Biochemist: The target is a thioredoxin domain-containing protein from Pseudomonadota: MRLSLFLALLLGLATVGPAKADPLPFERGSWAKLSAAHAGQPTVIHFWGLTCAPCLVEMPQWAALKKARPDMRLVLVAADPVPQDPERLDATLARFGLDKAESWSFTDRFYERLRYEIDPAWAGELPRTVMIDRDGKATVLPGVADLAQVRQWLDAQSKSH

The starting minibinder is: MKEVLKEVLDYAASGNKSEEIKEELKEKMEDLYDEELEDSENKLILQIFEHLFPYLFEGDEEYEMDQDDIEFAIKALEKFLEER

Predicted starting complex, target first:
């Protein structure tokens, strides 16, 4: 009976792993979850937004850095004051070649609470980069990051233990 | 700014909602919102309190804090008031 061969072929085609889900909802408590998920591994978290023109201008530089440093753990968090369409966020990252990076977006209307949970001293400026070392120590680069500083930080993490 | 925020908290916690006090506090809050602040933490606290203020006085149905957000905002404000 040839029905079993068709089932096996279909199952074989279905073994292609899912693409990363875009974007994860960033809501109350998400900062703690994100931080815990990356604990012990140096991580670069970059806050951006569709409503942030400087963010979009700098994206090619982030894409170039990720290409040069494929082992960089890059997490992108869309932090617009008003929740954005997830399909537009994904399409934007795909256009810049960043669609394979872990991606989150703010989903709460009380977005100031989300910022407070991340950093009470953050007035909401975008872009913003938070670099967390393997010990959980955060270094903040507000505004458009000097990517030489990010690269230097990555190099320093490679030399530890 | 701290004295006005404390007055609003005391009003919100009171069982006696005087309309005269409500109107006075609304004017004081409008003056605070018009101030240009350089301190990022003060800015964020004022923005958080801005969400709380319509709930306390107006009960805006289209913009509604749930109880957990209200408790968060009060805790954040209390922490801010305590640090000085």
């Amino acid at each position: 009976m040839r029905l079993s061969l068709f089932l096996a072929l279909l199952l074989g085609l279905a073994t292609v792993g899912p693409a990363k889900a875009d974007p994860l909802p960033f809501e109350r408590g998400s900062w703690a979850k994100l931080s815990a998920a990356h604990a012990g591994q140096p991580t670069v978290i970059h806050f951006w937004g569709l409503t942030c023109a400087p963010c979009l201008v700098e994206m090619p530089q982030w894409a170039a850095l990720k290409k040069a440093r494929p082992d960089m753990r890059l997490v992108l968090v869309a932090a617009d004051p008003v929740p954005q369409d997830p399909e537009r966020l994904d399409a934007t990252l795909a256009r810049f070649g960043l669609d394979k990076a872990e991606s989150w977006s703010f989903t709460d209307r009380f977005y100031e609470r989300l910022r407070y949970e991340i950093d009470p001293a953050w007035a909401g400026e975008l872009p913003r980069t938070v670099m967390i070392d393997r010990d959980g120590k955060a270094t903040v680069l507000p505004g458009v990051a000097d990517l030489a500083q990010v690269r230097q930080w990555l190099d320093a993490q490679s030399k530890s233990h | 700014m701290k004295e006005v925020l404390k007055e609003v908290l005391d009003y919100a916690a009171s069982g006696n909602k005087s309309e005269e006090i409500k109107e006075e506090l609304k004017e004081k809050m409008e003056d605070l919102y018009d101030e240009e602040l350089e301190d990022s933490e003060n800015k964020l606290i004022l923005q958080i309190f801005e969400h709380l203020f319509p709930y306390l006085f107006e009960g805006d149905e289209e913009y509604e804090m749930d109880q957990d957000d209200i408790e968060f905002a009060i805790k954040a404000l209390e922490k801010f008031l305590e640090e000085r």

Structural biologist: All structures and binding effects here are computed, not measured.

Biochemist: What does L44I+I48Y+D68A+F72A do to the binder?

Structural biologist: On the target, E112, R115, Y116 and P120 meet binder L44, F110 and Y116 meet I48 and F72, and R28 and R113 pair with D68. The step is predicted to impair binding severely, and no reliable pose emerges. Losing both a ring and an acid may contribute. The starting design stays as the reference, the best so far.

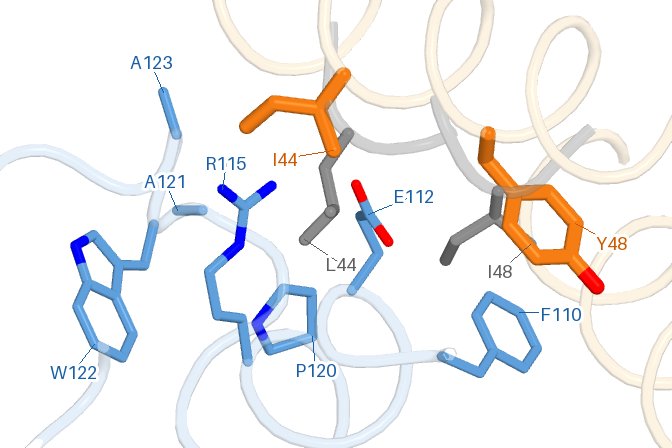
I48Y+L44I overlaid on the earlier pose near target F110, E112 and P120, with old side chains gray, new ones orange and target residues blue. These views use one predicted model apiece and draw its polar contacts as dashes; the text follows the consensus of the predictions, so the two can differ.

Biochemist: And I48V+E62Q+F72R?

Structural biologist: I48 and F72 lie against target F110 and Y116, F72 also against R113; loop residue E62 has no lasting contact. Predicted binding is greatly impaired, leaving the binder's placement uncertain. Target R113 might repel the new arginine.

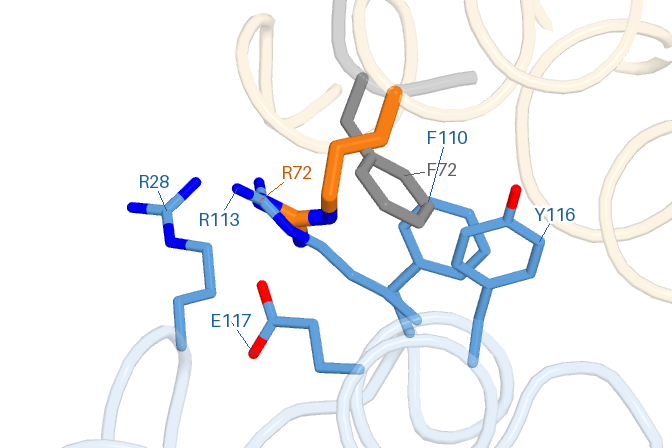
F72R overlaid on the earlier pose near target F110, R113 and Y116.

Biochemist: What about K26R+N42K+L44A?

Structural biologist: Only L44, in helix 3, engages the target, around Y116 and P120. This is predicted to improve binding and becomes the reference. A44 merely grazes the surface, while binder Q47 gains packing and a backbone hydrogen bond with target A123. A smaller side chain may let the helix settle, though no swap is isolated.

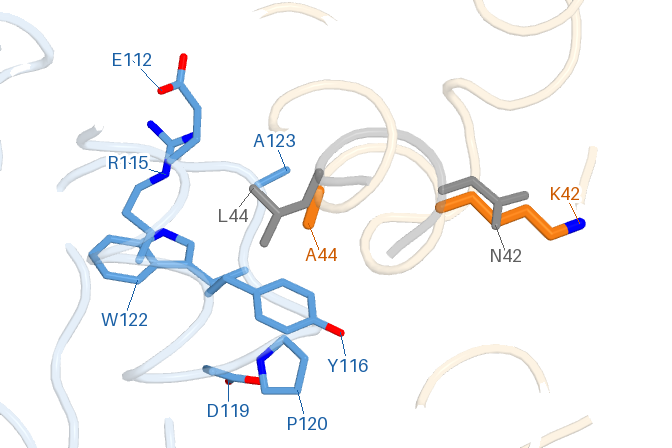
L44A+N42K beside target Y116, P120 and A123.

Biochemist: How does I48L+D68W+A76L fare?

Structural biologist: I48 touches target F110, E112 and Y116; in helix 4, D68 pairs with target R28 and R113, and A76 meets Y116. The swaps are predicted to impair binding sharply. No dependable pose results, so lost charge and crowding are only guesses.

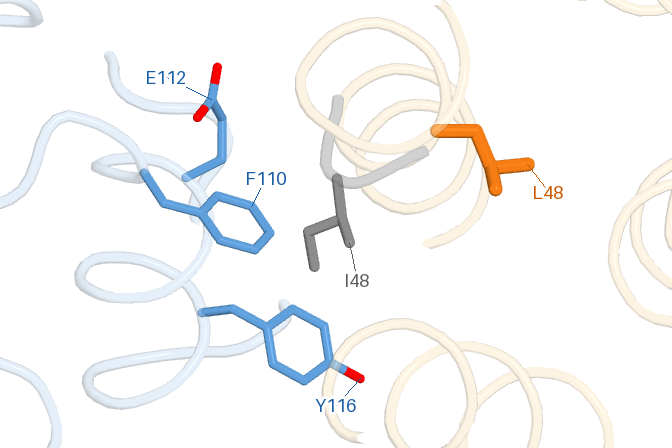
I48L overlaid on the earlier pose near target F110, E112 and Y116.

Biochemist: And L5I+S40G?

Structural biologist: L5, in helix 1, has no target partner; S40, in helix 3, brushes target A121, A123 and E125. Predicted binding improves, so both swaps carry forward. G40 skims the same loop, while binder D68 gains packing against target R28, and A73 against F110, although I48 leaves E112. The binder may seat itself differently.

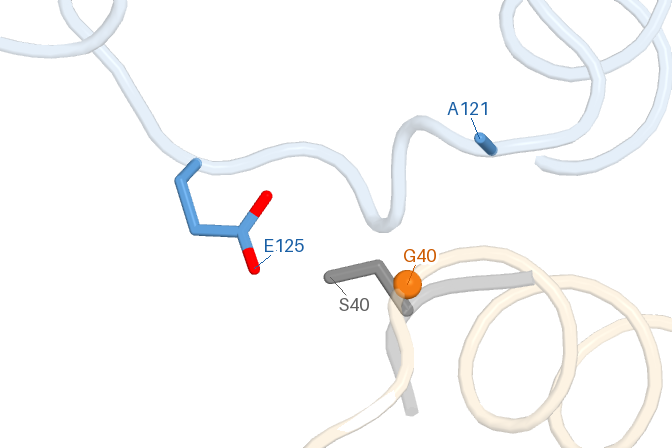
S40G beside target A121 and E125.

Biochemist: What comes of P54K+F57V+G59D+E82D?

Structural biologist: These span helix 3, the following loop and helix 4, without steadily touching the target. Together they are predicted to improve binding, giving a new reference. The replacements make no contacts either. Binder I48 regains target E112 and binder K43 loses its salt bridge to E125, which hardly explains the gain.

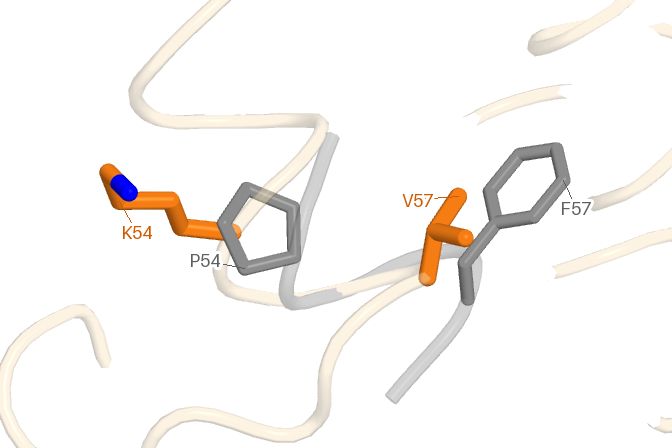
P54K+F57V, with no target residue close enough to draw.

Biochemist: And E24S+Q67E?

Structural biologist: Neither E24, in helix 2, nor Q67, in helix 4, engages the target. Predicted binding is about unchanged, and the reference stays. The new residues find no partners either.

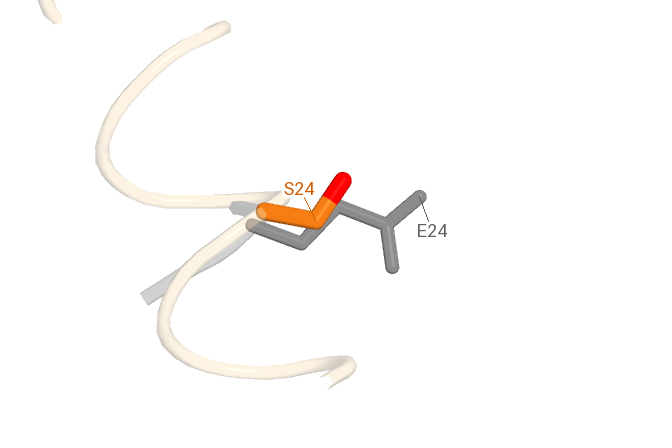
E24S, with no target residue nearby.

Biochemist: What about K2E+Y55H?

Structural biologist: These positions, in helices 1 and 3, lack lasting target contacts. The pair is predicted to leave binding much the same and isn't kept. Both remain outside the interface.

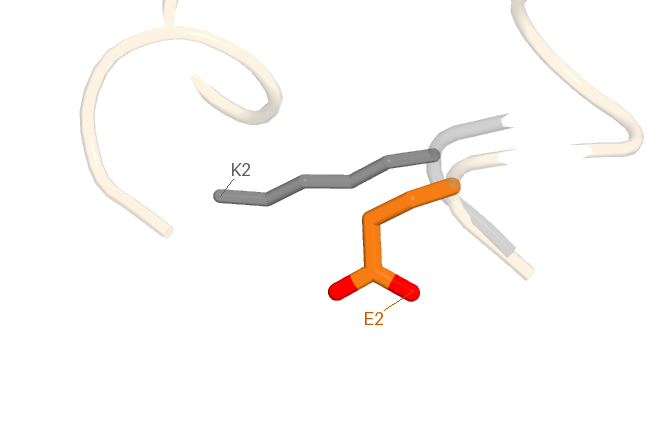
K2E, with no target residue in view.

Biochemist: And L9V+Y55H+Q67E?

Structural biologist: L9, in helix 1, is off the interface like the other two. This step is predicted to impair binding. The contacts don't say why: binder A44 even gains packing against target Y116. Y55H and Q67E each appear in neutral steps, so suspicion falls on L9V or the combination.

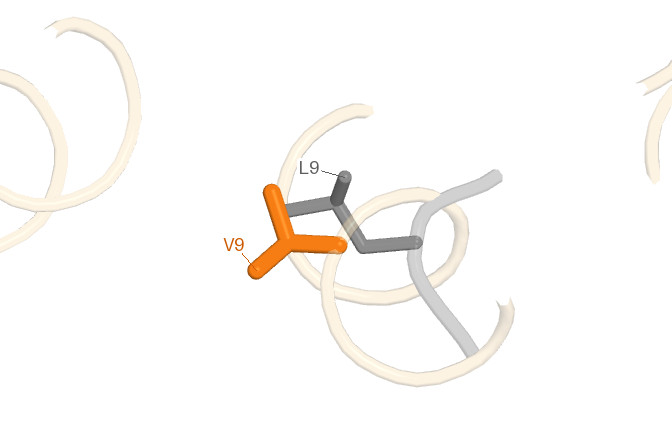
L9V, with no target residue nearby.

Biochemist: What happens with E41P+D66Y+A73I?

Structural biologist: E41 grazes target P120 and A121, loop residue D66 pairs with target R28, and A73 touches F110. Predicted binding is heavily impaired. P41 rests on target A121, and Y66 and I73 on F110, but the salt bridge disappears, as does binder Q47's bond to A123. Extra hydrophobic bulk seems a poor substitute for those polar links.

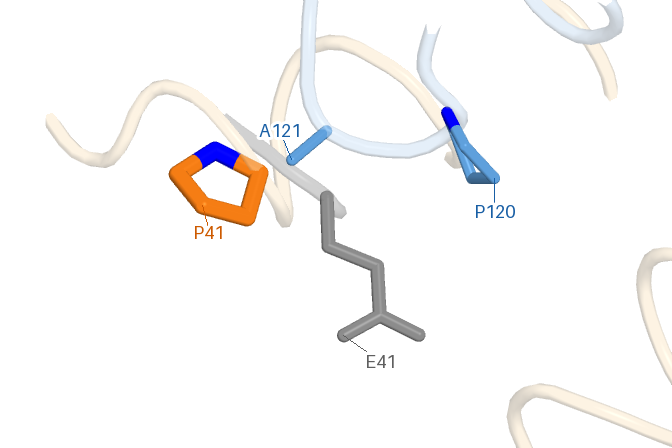
E41P beside target P120 and A121.

Biochemist: And M65K+F72W?

Structural biologist: M65, in the loop, touches target F110; F72, in helix 4, nestles among target F110, R113, Y116 and E117. The pair is predicted to impair binding. K65 lets go of F110, W72 loses E117, and binder H51 loses its hydrogen bond to target E112. The larger ring may fit poorly, or lysine may leave F110 less covered.

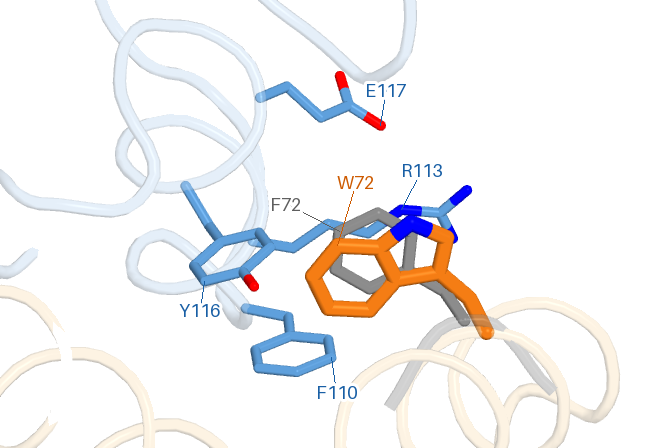
F72W among target F110, R113, Y116 and E117.

Biochemist: How about E64A+R84Q?

Structural biologist: Both are loop residues without steady target partners. No appreciable change in binding is predicted, so the reference stands. A64 just brushes target R109, probably too lightly to matter.

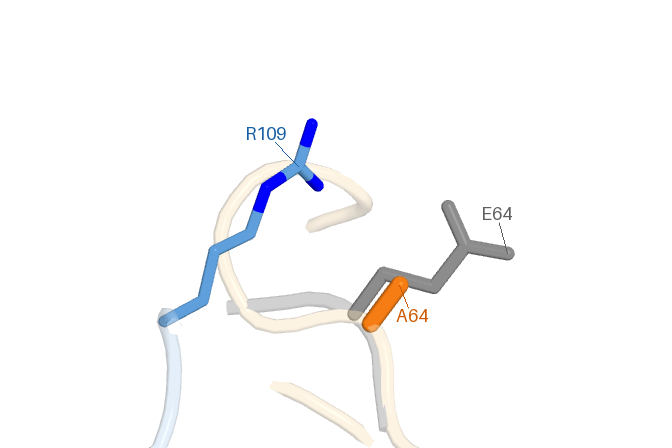
E64A beside target R109.

Biochemist: And E62D+F72A?

Structural biologist: E62 skims target R109, while F72 spans target F110, R113, Y116 and E117. These swaps are predicted to impair binding. D62 still skims R109, but A72 keeps only R113, and binder D69 sits near the like-charged target D108. The missing ring is the likelier cause.

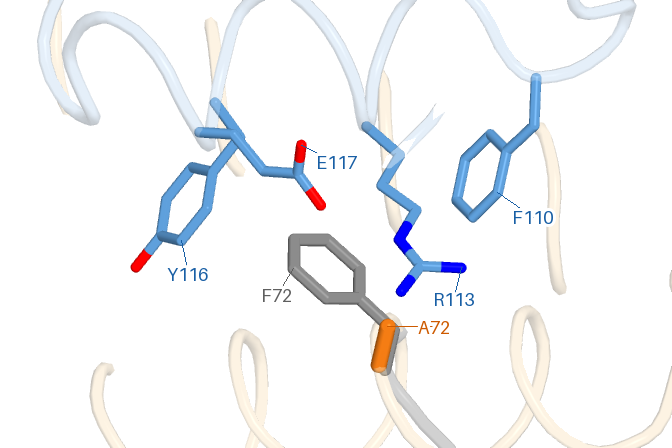
F72A among target F110, R113, Y116 and E117.

Biochemist: What does E41D+A44V do?

Structural biologist: Both residues lightly touch the target loop around P120. Predicted binding is impaired. V44 presses against target Y116 and P120 through A123, yet binder I45, Q47 and I48 lose packing against Y116, E112 and F110, respectively. Added bulk may lever helix 3 away from its other partners.

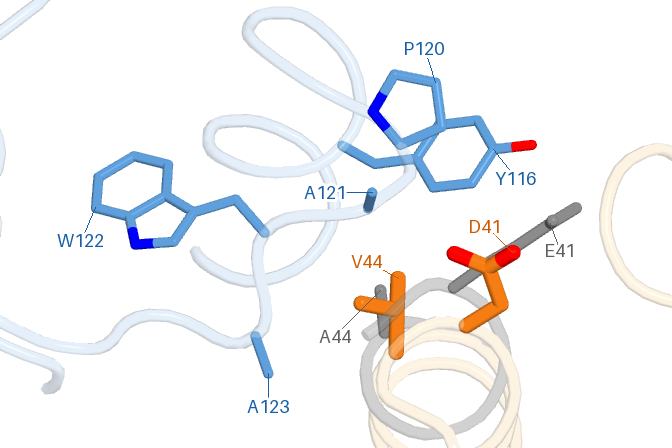
A44V+E41D beside target Y116, P120, A121 and W122.

Biochemist: And K43Y+F72P?

Structural biologist: K43 rests on target A123, and F72 on the patch around F110 and Y116. The step is predicted to impair binding drastically, with no trustworthy pose. Proline removes the aromatic ring and lacks a backbone hydrogen-bond donor, so it may also distort helix 4.

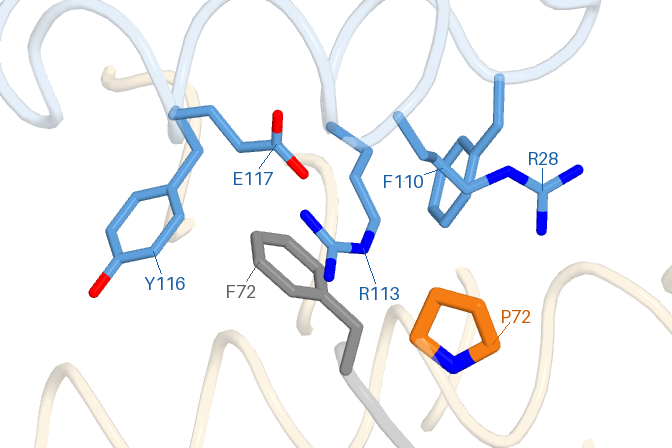
F72P overlaid on the earlier pose near target F110, R113 and Y116.

Biochemist: What about Q47H+D66N?

Structural biologist: Q47 hydrogen-bonds to target R115 and the A123 backbone; D66 pairs with target R28. Swapping them is predicted to impair binding. H47 keeps its packing but neither bond, N66 hardly reaches R28, and binder D68 loses that arginine too. Similar shape apparently can't replace the right charge and bonding geometry.

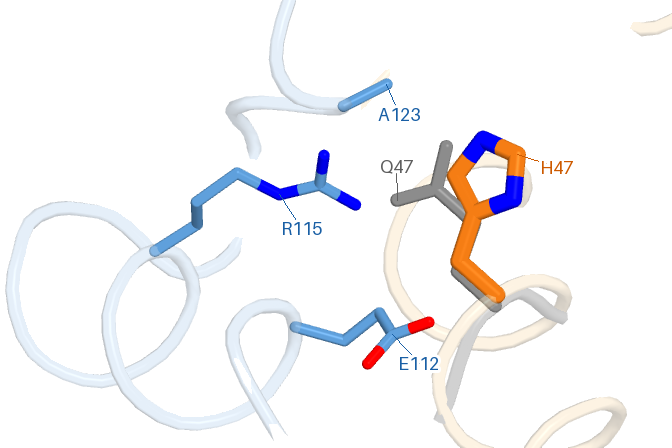
Q47H beside target E112, R115 and A123.

Biochemist: And A44N+Q47W+A73G?

Structural biologist: A44 grazes the target's P120 loop, Q47 bonds to target R115 and A123, and A73 meets F110. The combination is predicted to impair binding. N44 gains hydrogen bonds to the target backbone at P120 and W122, but W47 only leans on A123, and G73 scarcely reaches F110. The losses probably outweigh the new bonds.

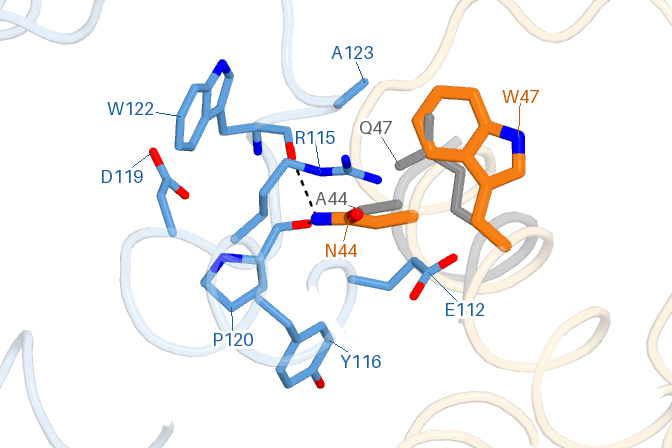
A44N+Q47W beside target R115, P120, W122 and A123.

Biochemist: Which design is best overall?

Structural biologist: The one combining K26R+N42K+L44A, L5I+S40G and P54K+F57V+G59D+E82D. Its predicted binding is greatly improved over the start, with a confidently modelled interface: MKEVIKEVLDYAASGNKSEEIKEELREKMEDLYDEELEDGEKKAILQIFEHLFKYLVEDDEEYEMDQDDIEFAIKALEKFLDER

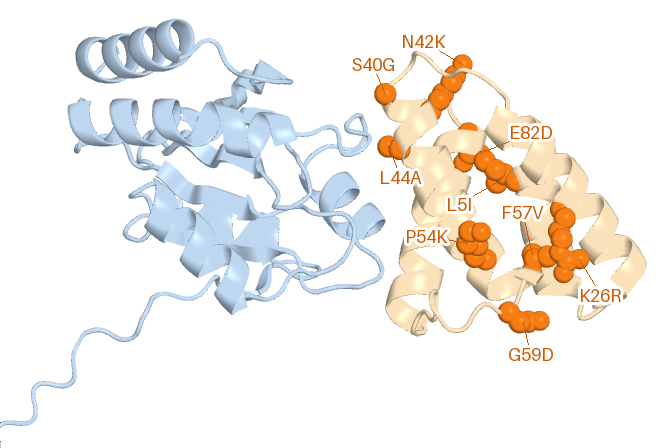
The final complex, with the target pale blue, the binder pale orange and side chains differing from the start as orange spheres.

Biochemist: So what does this target want from a binder?

Structural biologist: The predictions favor hydrophobic cover for target F110 and Y116, from binder I45, I48, M65, A73, A76 and especially F72. They favor acids at binder 66, 68 and 69, facing target R28 and R113. Binder Q47 supplies hydrogen bonds to target R115 and the A123 backbone, and H51 one to E112. Small residues at binder 40 and 44 appear to suit the target's P120 loop.

Because the swaps come in groups, single-position lessons are inferences. Still, the predictions argue against replacing F72 or Q47, neutralizing those acids, or adding bulk at 44, where new contacts can come with losses elsewhere.